A histidine, set on a helix among valine, threonine and methionine side chains, marked the site studied on 2-phosphoglycerate kinase from unclassified Candidatus Altiarchaeales. A helical minibinder of 94 residues was altered against it in steps, each made on the best design so far, the incumbent. All structures and binding outcomes here were predicted by computation, and none came from an assay.

Target sequence: MKKKPLIILLGGSSGVGTSTVSVELSKKLDITHVVETDYIREVLRGIIEDRYSPILHRSSYNAYEALPGYEWLSKYMKFDKLVLTGFVHHISMISPAVGQIIERAVDDVNNLIIEGVHWCDDIPLQKFKNRADIHEFILSVDEEIHKGRFLKRAMEKKRGEKHLGYFDEIRITHDYLVTRAKKKNIPVIDTNRSVDDIVRDLIKYINRSPEK

Starting binder: NEIKEVIIKLWAVVGEKIVKEMGNSEKKKELVKKAEKEAKKEAKKIKNASTKDKIIFGKFQYKLIRSFSFMFEDDDDQDFDALLKKLKKLIKKL

This is the structural model for those sequences.
Amino acid sequence: MKKKPLIILLGGSSGVGTSTVSVELSKKLDITHVVETDYIREVLRGIIEDRYSPILHRSSYNAYEALPGYEWLSKYMKFDKLVLTGFVHHISMISPAVGQIIERAVDDVNNLIIEGVHWCDDIPLQKFKNRADIHEFILSVDEEIHKGRFLKRAMEKKRGEKHLGYFDEIRITHDYLVTRAKKKNIPVIDTNRSVDDIVRDLIKYINRSPEK
Amino acid sequence: NEIKEVIIKLWAVVGEKIVKEMGNSEKKKELVKKAEKEAKKEAKKIKNASTKDKIIFGKFQYKLIRSFSFMFEDDDDQDFDALLKKLKKLIKKL
């Protein structure tokens, strides 16, 4: 009987800590294949011209500014719905490639961690139900701590200034992912604590349903 | 140009859904016309387009229209859903 690969999907909005947690989790579980969905997006941006999808060529949280008819939509749509329309479209452009990466890992019987913001229903996880041990998680963070992380990045001359300019949009996408996770019974993991504590909880969740 | 016509119809319905969400029926007709004008602008991008460009544009329009419809809760519009499914099938035939 072939051993099922472990596939871990670690989702969250910008700044919740998916990259940091995925690195530590990969070390603890000895998983060498870690994929960041931001790089998948960059590959797609290199292939798909801006004229076909201006939304792909924006960040997930500001994609709404590239919606057709933005000038009049912004006057008539509620702001959170406007942001989420752009967000959902943006992530749907990347998610089919995520599905292909999962299929390759399952076919090769490779353990895999995928982390990032580009998480939506277009990923056909049900197709792998009997061939892989799949665990989905959404990371969450309190608003003040979230803002503090971007302030620190701005002081260190990283990309925190752009994120601060779009902080309301990022919180809208954060809350959307958390709400969606709760409706789908996907564990929401609080990141207001140490990385070690977070990883310990993730491993506990993974071990609740041991392979039979 | 069947794909273009379906895209325009779908965008008109999206405009009606946006107006319904806002709750101001007096401006409904005006805002639906704005959505139709925007839909024609989007569809113009495929004018004289190669089959490859029509496929790419069609897939992106399908996903974009679906993203708008996803934001409207409890809107069981079977005619809209049928049009969206028709668009997906038309793109697949290309």

In the starting model, the binder's third helix ran across target Tyr52, Met93, His89 and Thr85, while its first two helices met the region around target Pro68, Trp72 and Tyr76.

Step 1 swapped binder Ile18 to Val, Glu42 to Trp and Asp53 to Trp, and predicted binding was weaker. Ile18 had touched target Met77, Glu42 had touched target Pro68, and Asp53 had made a salt bridge to target Arg51 and a hydrogen bond to target Tyr52. The variant could not be placed reliably, perhaps because two bulky rings had replaced acidic groups.

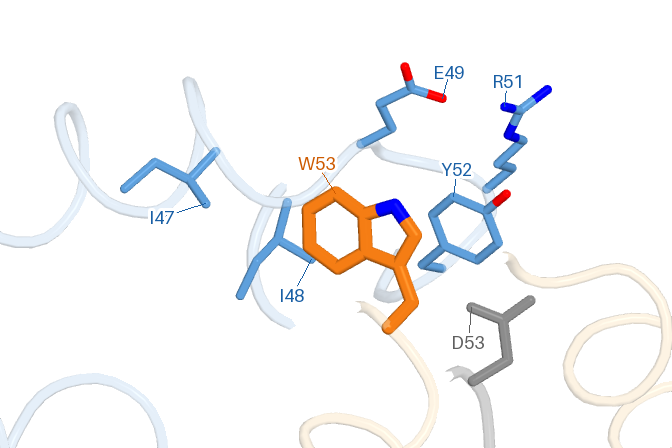
Binder Asp53 to Trp, with the old side chain gray, the new one orange, and target residues including Arg51 and Tyr52 blue. Each close-up shows one of several predicted models, with close polar atoms joined by dashes; the text goes by what most predictions agree on, which may be fewer bonds.

Step 2 combined Leu31 to Asn, Lys63 to Leu, Arg66 to Pro and Phe68 to Ile in the binder and was computed to be strongly unfavorable. The original residues had engaged target Tyr76, Ser92, Asp122 and the patch around Leu73, respectively. No dependable complex emerged. Proline could have disrupted the third helix as well as removing the salt bridge to target Asp122.

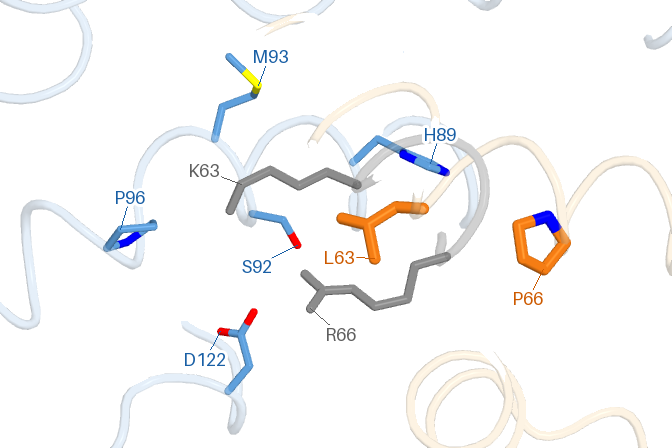
Binder Lys63 to Leu and Arg66 to Pro beside target Ser92, Met93 and Asp122.

In step 3, binder Met71 to Ile alone made predicted binding much stronger and was kept. Methionine had lain against target Leu84, Thr85 and Val88. Isoleucine held the first two and exchanged Val88 for target Lys81, with which it also formed a backbone hydrogen bond. Binder Trp11 and Ile18 gained contact with target Trp72 and Tyr76, while binder Phe68 left target Leu67. The branched, less flexible side chain may have seated the whole binder better.

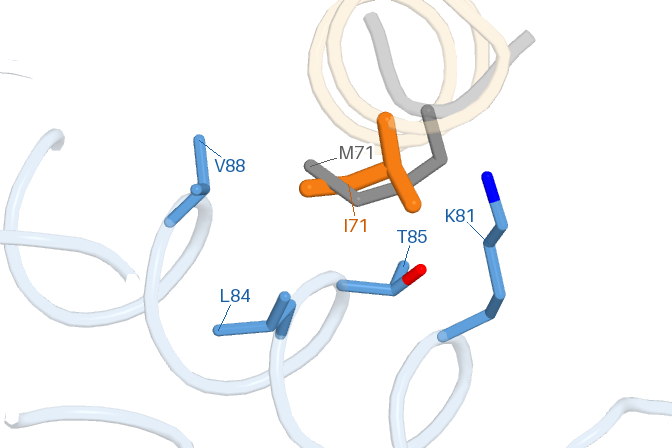
Binder Met71 to Ile among target Lys81, Leu84, Thr85 and Val88.

Step 4 changed binder Met22 to Phe, Lys63 to Ser and Arg66 to Asn, giving much weaker predicted binding. Met22 had rested on target Tyr76, Lys63 had bonded to the backbone of target Ser92, and Arg66 had paired with target Asp122. The new arrangement was too uncertain to read, but a short, neutral asparagine could not have preserved that charge pair.

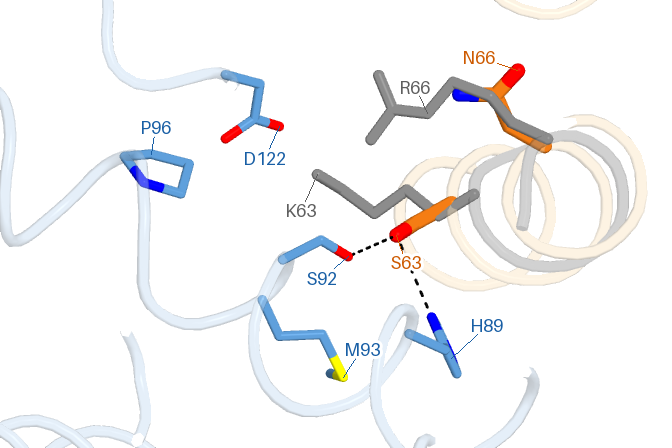
Binder Lys63 to Ser and Arg66 to Asn near target His89, Ser92 and Asp122.

Step 5, binder Ala35 to Gly with Phe60 to Thr, was computed to be favorable and became the incumbent. Position 35, in the second helix, only grazed target Trp72 before and after. Thr60 retained target Ser53 and Met93 but gave up Ile48 and Tyr52, and binder Lys63 settled against target Ser92. A large ring at position 60 was apparently dispensable, although the contacts did not clearly explain the gain.

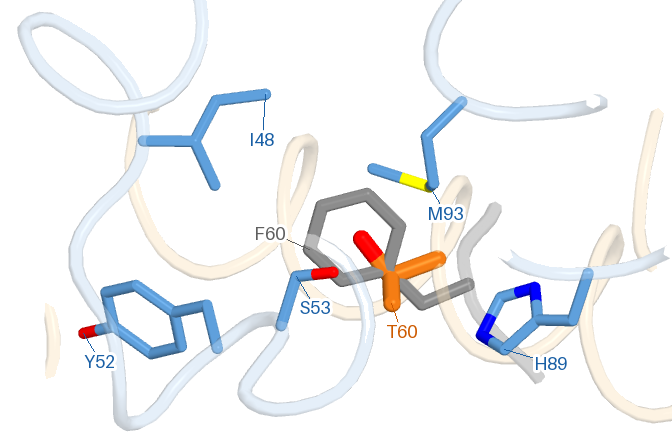
Binder Phe60 to Thr with target Ile48, Tyr52, Ser53 and Met93.

Binder Trp11 to Tyr and Thr60 to Ile followed in step 6, and predicted binding became much weaker. Trp11, in the first helix, had covered target Pro68 and Trp72, whereas tyrosine scarcely reached Pro68. Binder Ile18 also lost target Trp72, and binder Glu30 and Lys34 lost target Tyr76. Since Ile60 added contact with target Tyr52, the smaller ring at position 11 seemed the likelier cause.

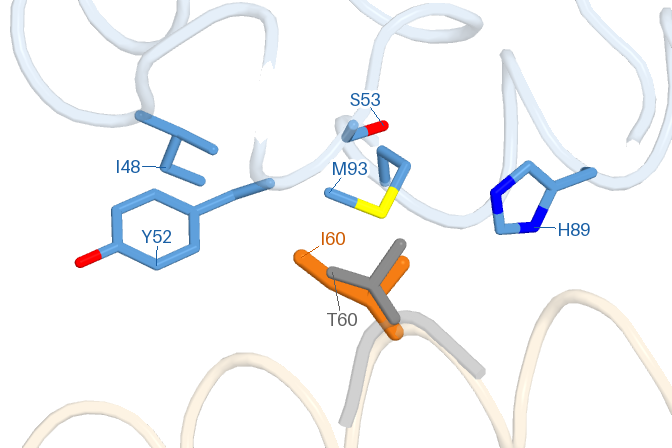
Binder Thr60 to Ile facing target Ile48, Tyr52, Ser53 and Met93.

Step 7 paired binder Asp53 to Met with Ile71 to Ser and was computed to be highly unfavorable. Methionine could not reproduce the aspartate's hydrogen bond to target Tyr52, and serine offered little nonpolar surface where isoleucine had met target Lys81, Leu84 and Thr85. With no trustworthy model of the complex, either loss remained a plausible cause.

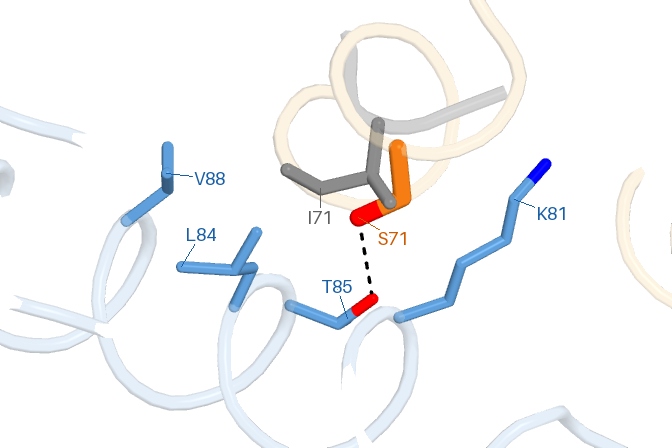
Binder Ile71 to Ser next to target Lys81, Leu84 and Thr85.

With binder Glu21 to Ala and Lys45 to Arg in step 8, predicted binding was far weaker. Glu21 had formed a salt bridge with target Lys81, and Lys45 had donated a hydrogen bond to the backbone of target Arg51. The binder's placement became uncertain. Removing the acid was the more drastic chemical change, but the swaps were not tested apart.

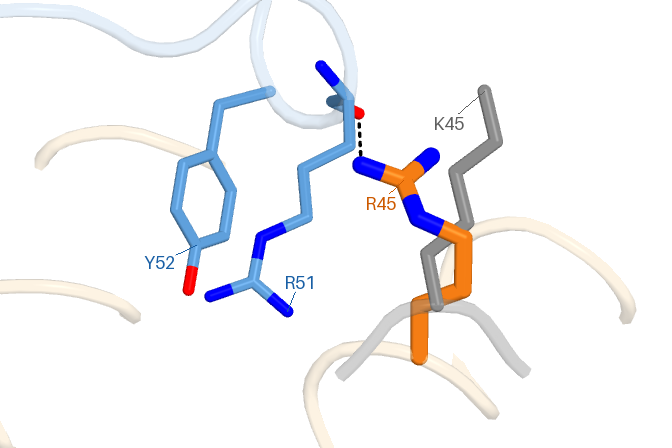
Binder Lys45 to Arg beside target Arg51 and Tyr52.

Step 9 was a single swap, binder Leu64 to Tyr, computed to be strongly unfavorable. Leucine had fitted against target Pro68 and His89. Tyrosine kept both, reached target Leu67 and bonded to the Pro68 backbone. However, binder Ser67 lost its hydrogen bond to the target His89 backbone, and binder Phe68 lost target Leu73. The larger ring probably gained its contacts by displacing its neighbors.

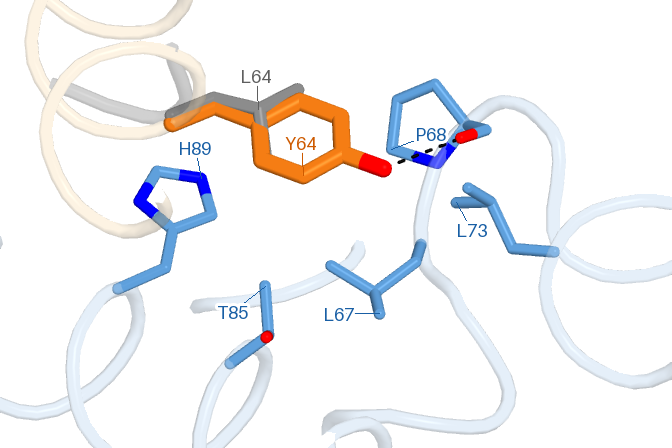
Binder Leu64 to Tyr among target Leu67, Pro68, Leu73 and His89.

In step 10, binder Glu38 to Tyr, Glu42 to Met, Phe57 to Ile and Lys63 to Phe left predicted binding much weaker. Tyr38 lacked the glutamate's hydrogen bonds to target Gly69 and Trp72, Met42 slipped off target Pro68, and Phe63 lost the bond to target Ser92. Ile57 met target Tyr52 more fully, but binder Trp11, Ile18 and Lys34 shed contacts. Added hydrophobic surface seemed a poor substitute for the polar links.

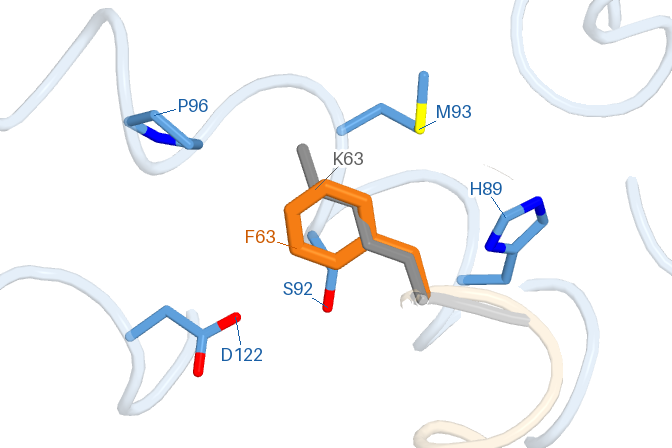
Binder Lys63 to Phe near target His89, Ser92 and Met93.

Step 11 changed only binder Phe68 to Leu and was computed to be unfavorable. The ring had spanned target Leu73, Met77 and Thr85, while leucine reached just Thr85, and binder Ser67 lost its bond to target His89. This patch appeared to need reach as well as hydrophobicity.

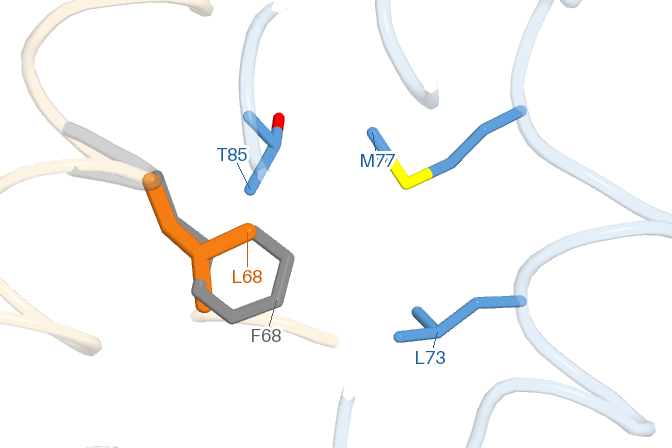
Binder Phe68 to Leu with target Leu73, Met77 and Thr85.

Step 12 introduced binder Glu30 to Arg, Glu38 to Pro, Glu42 to Tyr and Phe70 to Leu, and predicted binding was far weaker. Position 30 lost its hydrogen bond to target Tyr76, and position 38 lost those to target Gly69 and Trp72. Tyr42 did not hold target Pro68, and Leu70 merely brushed target Val88, on which phenylalanine had rested. Proline may also have distorted the second helix.

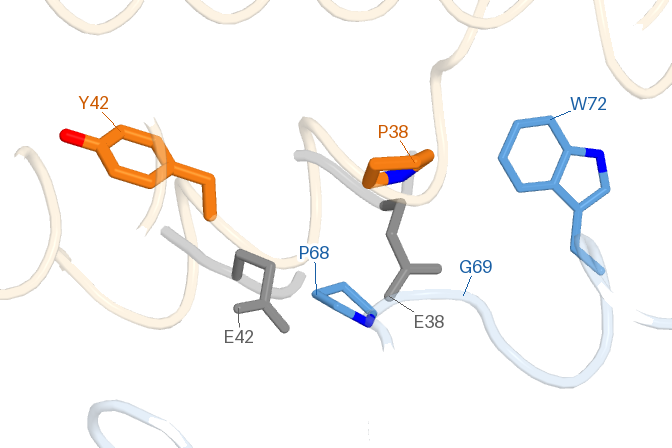
Binder Glu38 to Pro and Glu42 to Tyr beside target Pro68, Gly69 and Trp72.

Step 13 swapped binder Glu21 to Asp, Glu38 to Thr and Thr60 to Ile; predicted binding was stronger, and all three were carried forward. Asp21 paired with target Lys78 as well as Lys81. Thr38 let go of target Gly69 but kept Pro68 and the hydrogen bond to Trp72, and Ile60 added target Tyr52. Binder Phe72 met target Lys81 as binder Ile71 lost its backbone bond there. No swap could be credited alone, though the return of Ile60 pointed further to Trp11 to Tyr as the trouble in step 6.

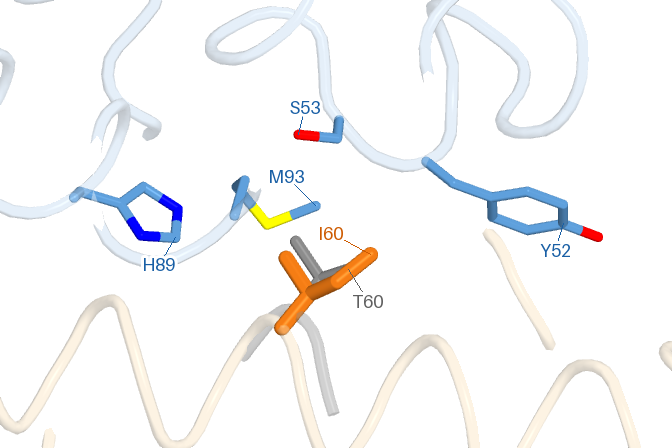
Binder Thr60 to Ile against target Tyr52, Ser53, His89 and Met93.

Binder Met22 to Ile, Glu30 to Ser, Ile60 to Leu and Leu64 to Phe made up step 14, which was computed to be unfavorable. Positions 22 and 60 kept their partners, Ser30 lost target Tyr76, and Phe64 added target Leu67 and a backbone bond with His89. Binder Glu73 gained a salt bridge to target Lys183, but binder Ile46, Lys63 and Ser67 lost interactions. An aromatic ring at position 64 may again have crowded the interface.

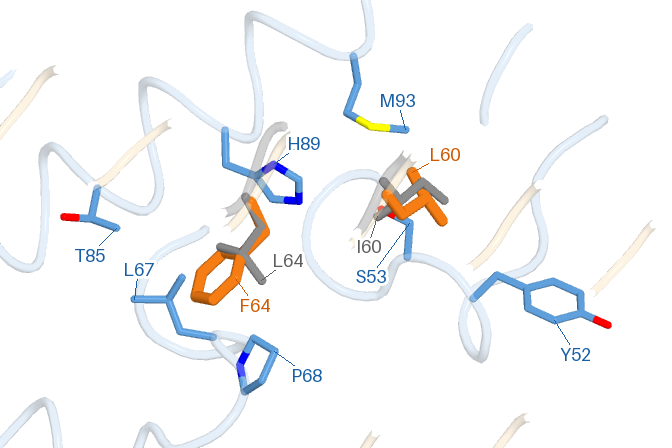
Binder Ile60 to Leu and Leu64 to Phe with target Tyr52, Pro68, His89 and Met93.

In step 15, binder Leu31 to Gly, Arg66 to Leu, Phe68 to Gln and Ile71 to Val gave much weaker predicted binding. Gly31 largely vacated target Trp72 and Tyr76, and Leu66 could not pair with target Asp122. Gln68 retained only target Thr85, and Val71 only target Leu84. The penalty probably reflected several anchors being trimmed at once.

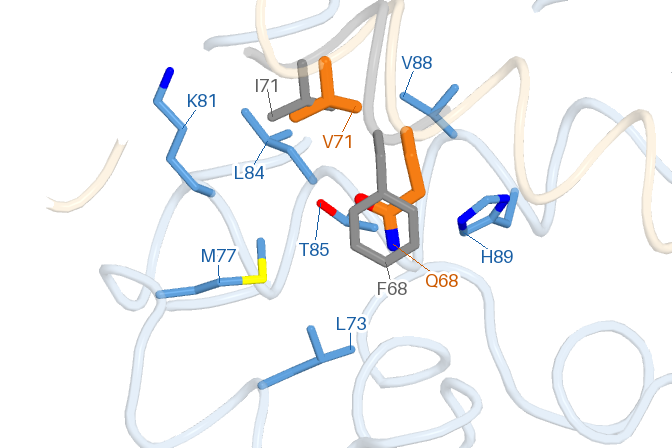
Binder Ile71 to Val and Phe68 to Gln near target Leu73, Met77, Leu84 and Thr85.

Step 16, binder Leu31 to Gln with Leu64 to Phe, was computed to be highly unfavorable. Gln31 hydrogen-bonded to target Trp72 and Tyr76, where leucine had made nonpolar contact. Phe64 added target Leu67, and binder Phe70 found new partners, but binder Trp11 lost target Pro68 and binder Asp21 lost target Lys78. The new contacts apparently did not compensate.

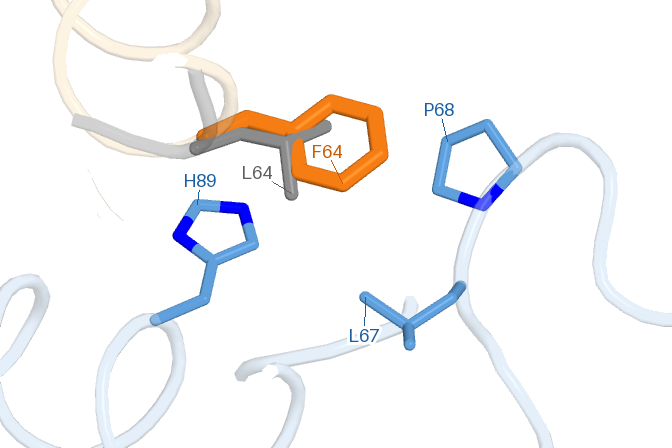
Binder Leu64 to Phe beside target Leu67, Pro68 and His89.

Step 17 changed binder Ile18 to Val, Lys63 to Asn, Ser67 to Thr and Asp81 to Lys, and stronger predicted binding made it the incumbent. Asn63 hydrogen-bonded to target His89 as well as Ser92, and Thr67 added target Thr85 while giving up serine's bond to the His89 backbone. Val18 kept target Tyr76 and Met77 but not Trp72, and binder position 81, in the fourth helix, stayed off the interface. A closer fit around target His89 may have outweighed a new approach of like charges, binder Asp53 and target Glu49.

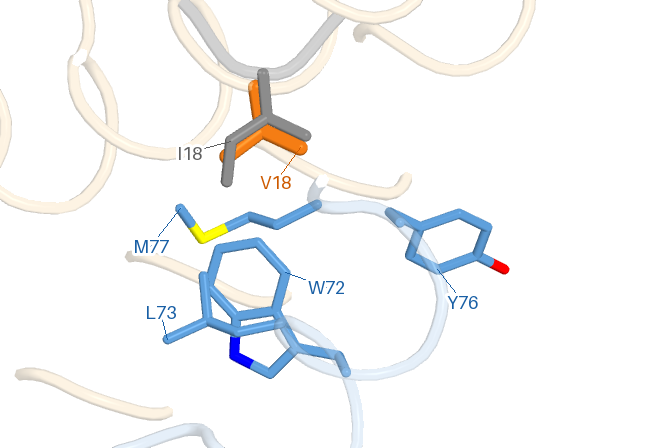
Binder Ile18 to Val with target Trp72, Leu73, Tyr76 and Met77.

The step 17 design was the best overall, with predicted binding much stronger than at the start and a confidently modelled interface. It carried Ile18 to Val, Glu21 to Asp, Ala35 to Gly, Glu38 to Thr, Phe60 to Ile, Lys63 to Asn, Ser67 to Thr, Met71 to Ile and Asp81 to Lys.

Final binder: NEIKEVIIKLWAVVGEKVVKDMGNSEKKKELVKKGEKTAKKEAKKIKNASTKDKIIFGKIQYNLIRTFSFIFEDDDDQDFKALLKKLKKLIKKL

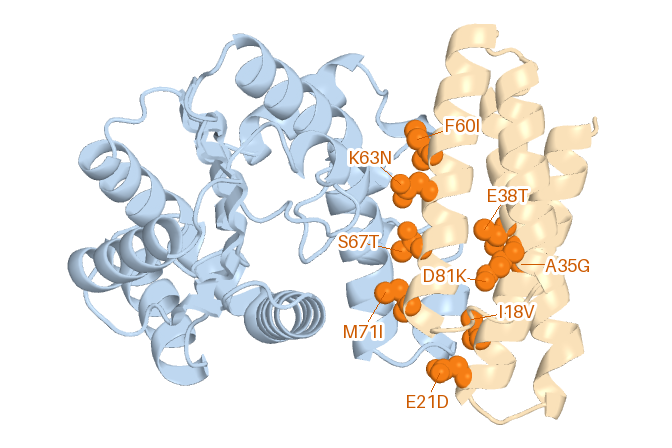
The final complex, with the target pale blue, the binder pale orange and side chains that differ from the start as orange spheres.

The predictions favored a third helix with closely sized hydrophobic side chains. Single swaps supported binder Ile71 against target Lys81, Leu84 and Thr85, binder Phe68 across target Leu73, Met77 and Thr85, and binder Leu64 at target Pro68 and His89. Combined swaps suggested, less firmly, binder Trp11 and Leu31 around target Trp72, binder Ile60 at target Tyr52, binder Thr67 at target His89, and hydrogen-bonding side chains at binder positions 38, 53 and 63. They also favored an acid at binder position 21 for target Lys81, and binder Arg66 for target Asp122. The binder changes that the predictions disfavored were aromatic rings at position 64, smaller side chains at 11, 68 and 71, proline within the contacting helices, and removal of those two charge pairs.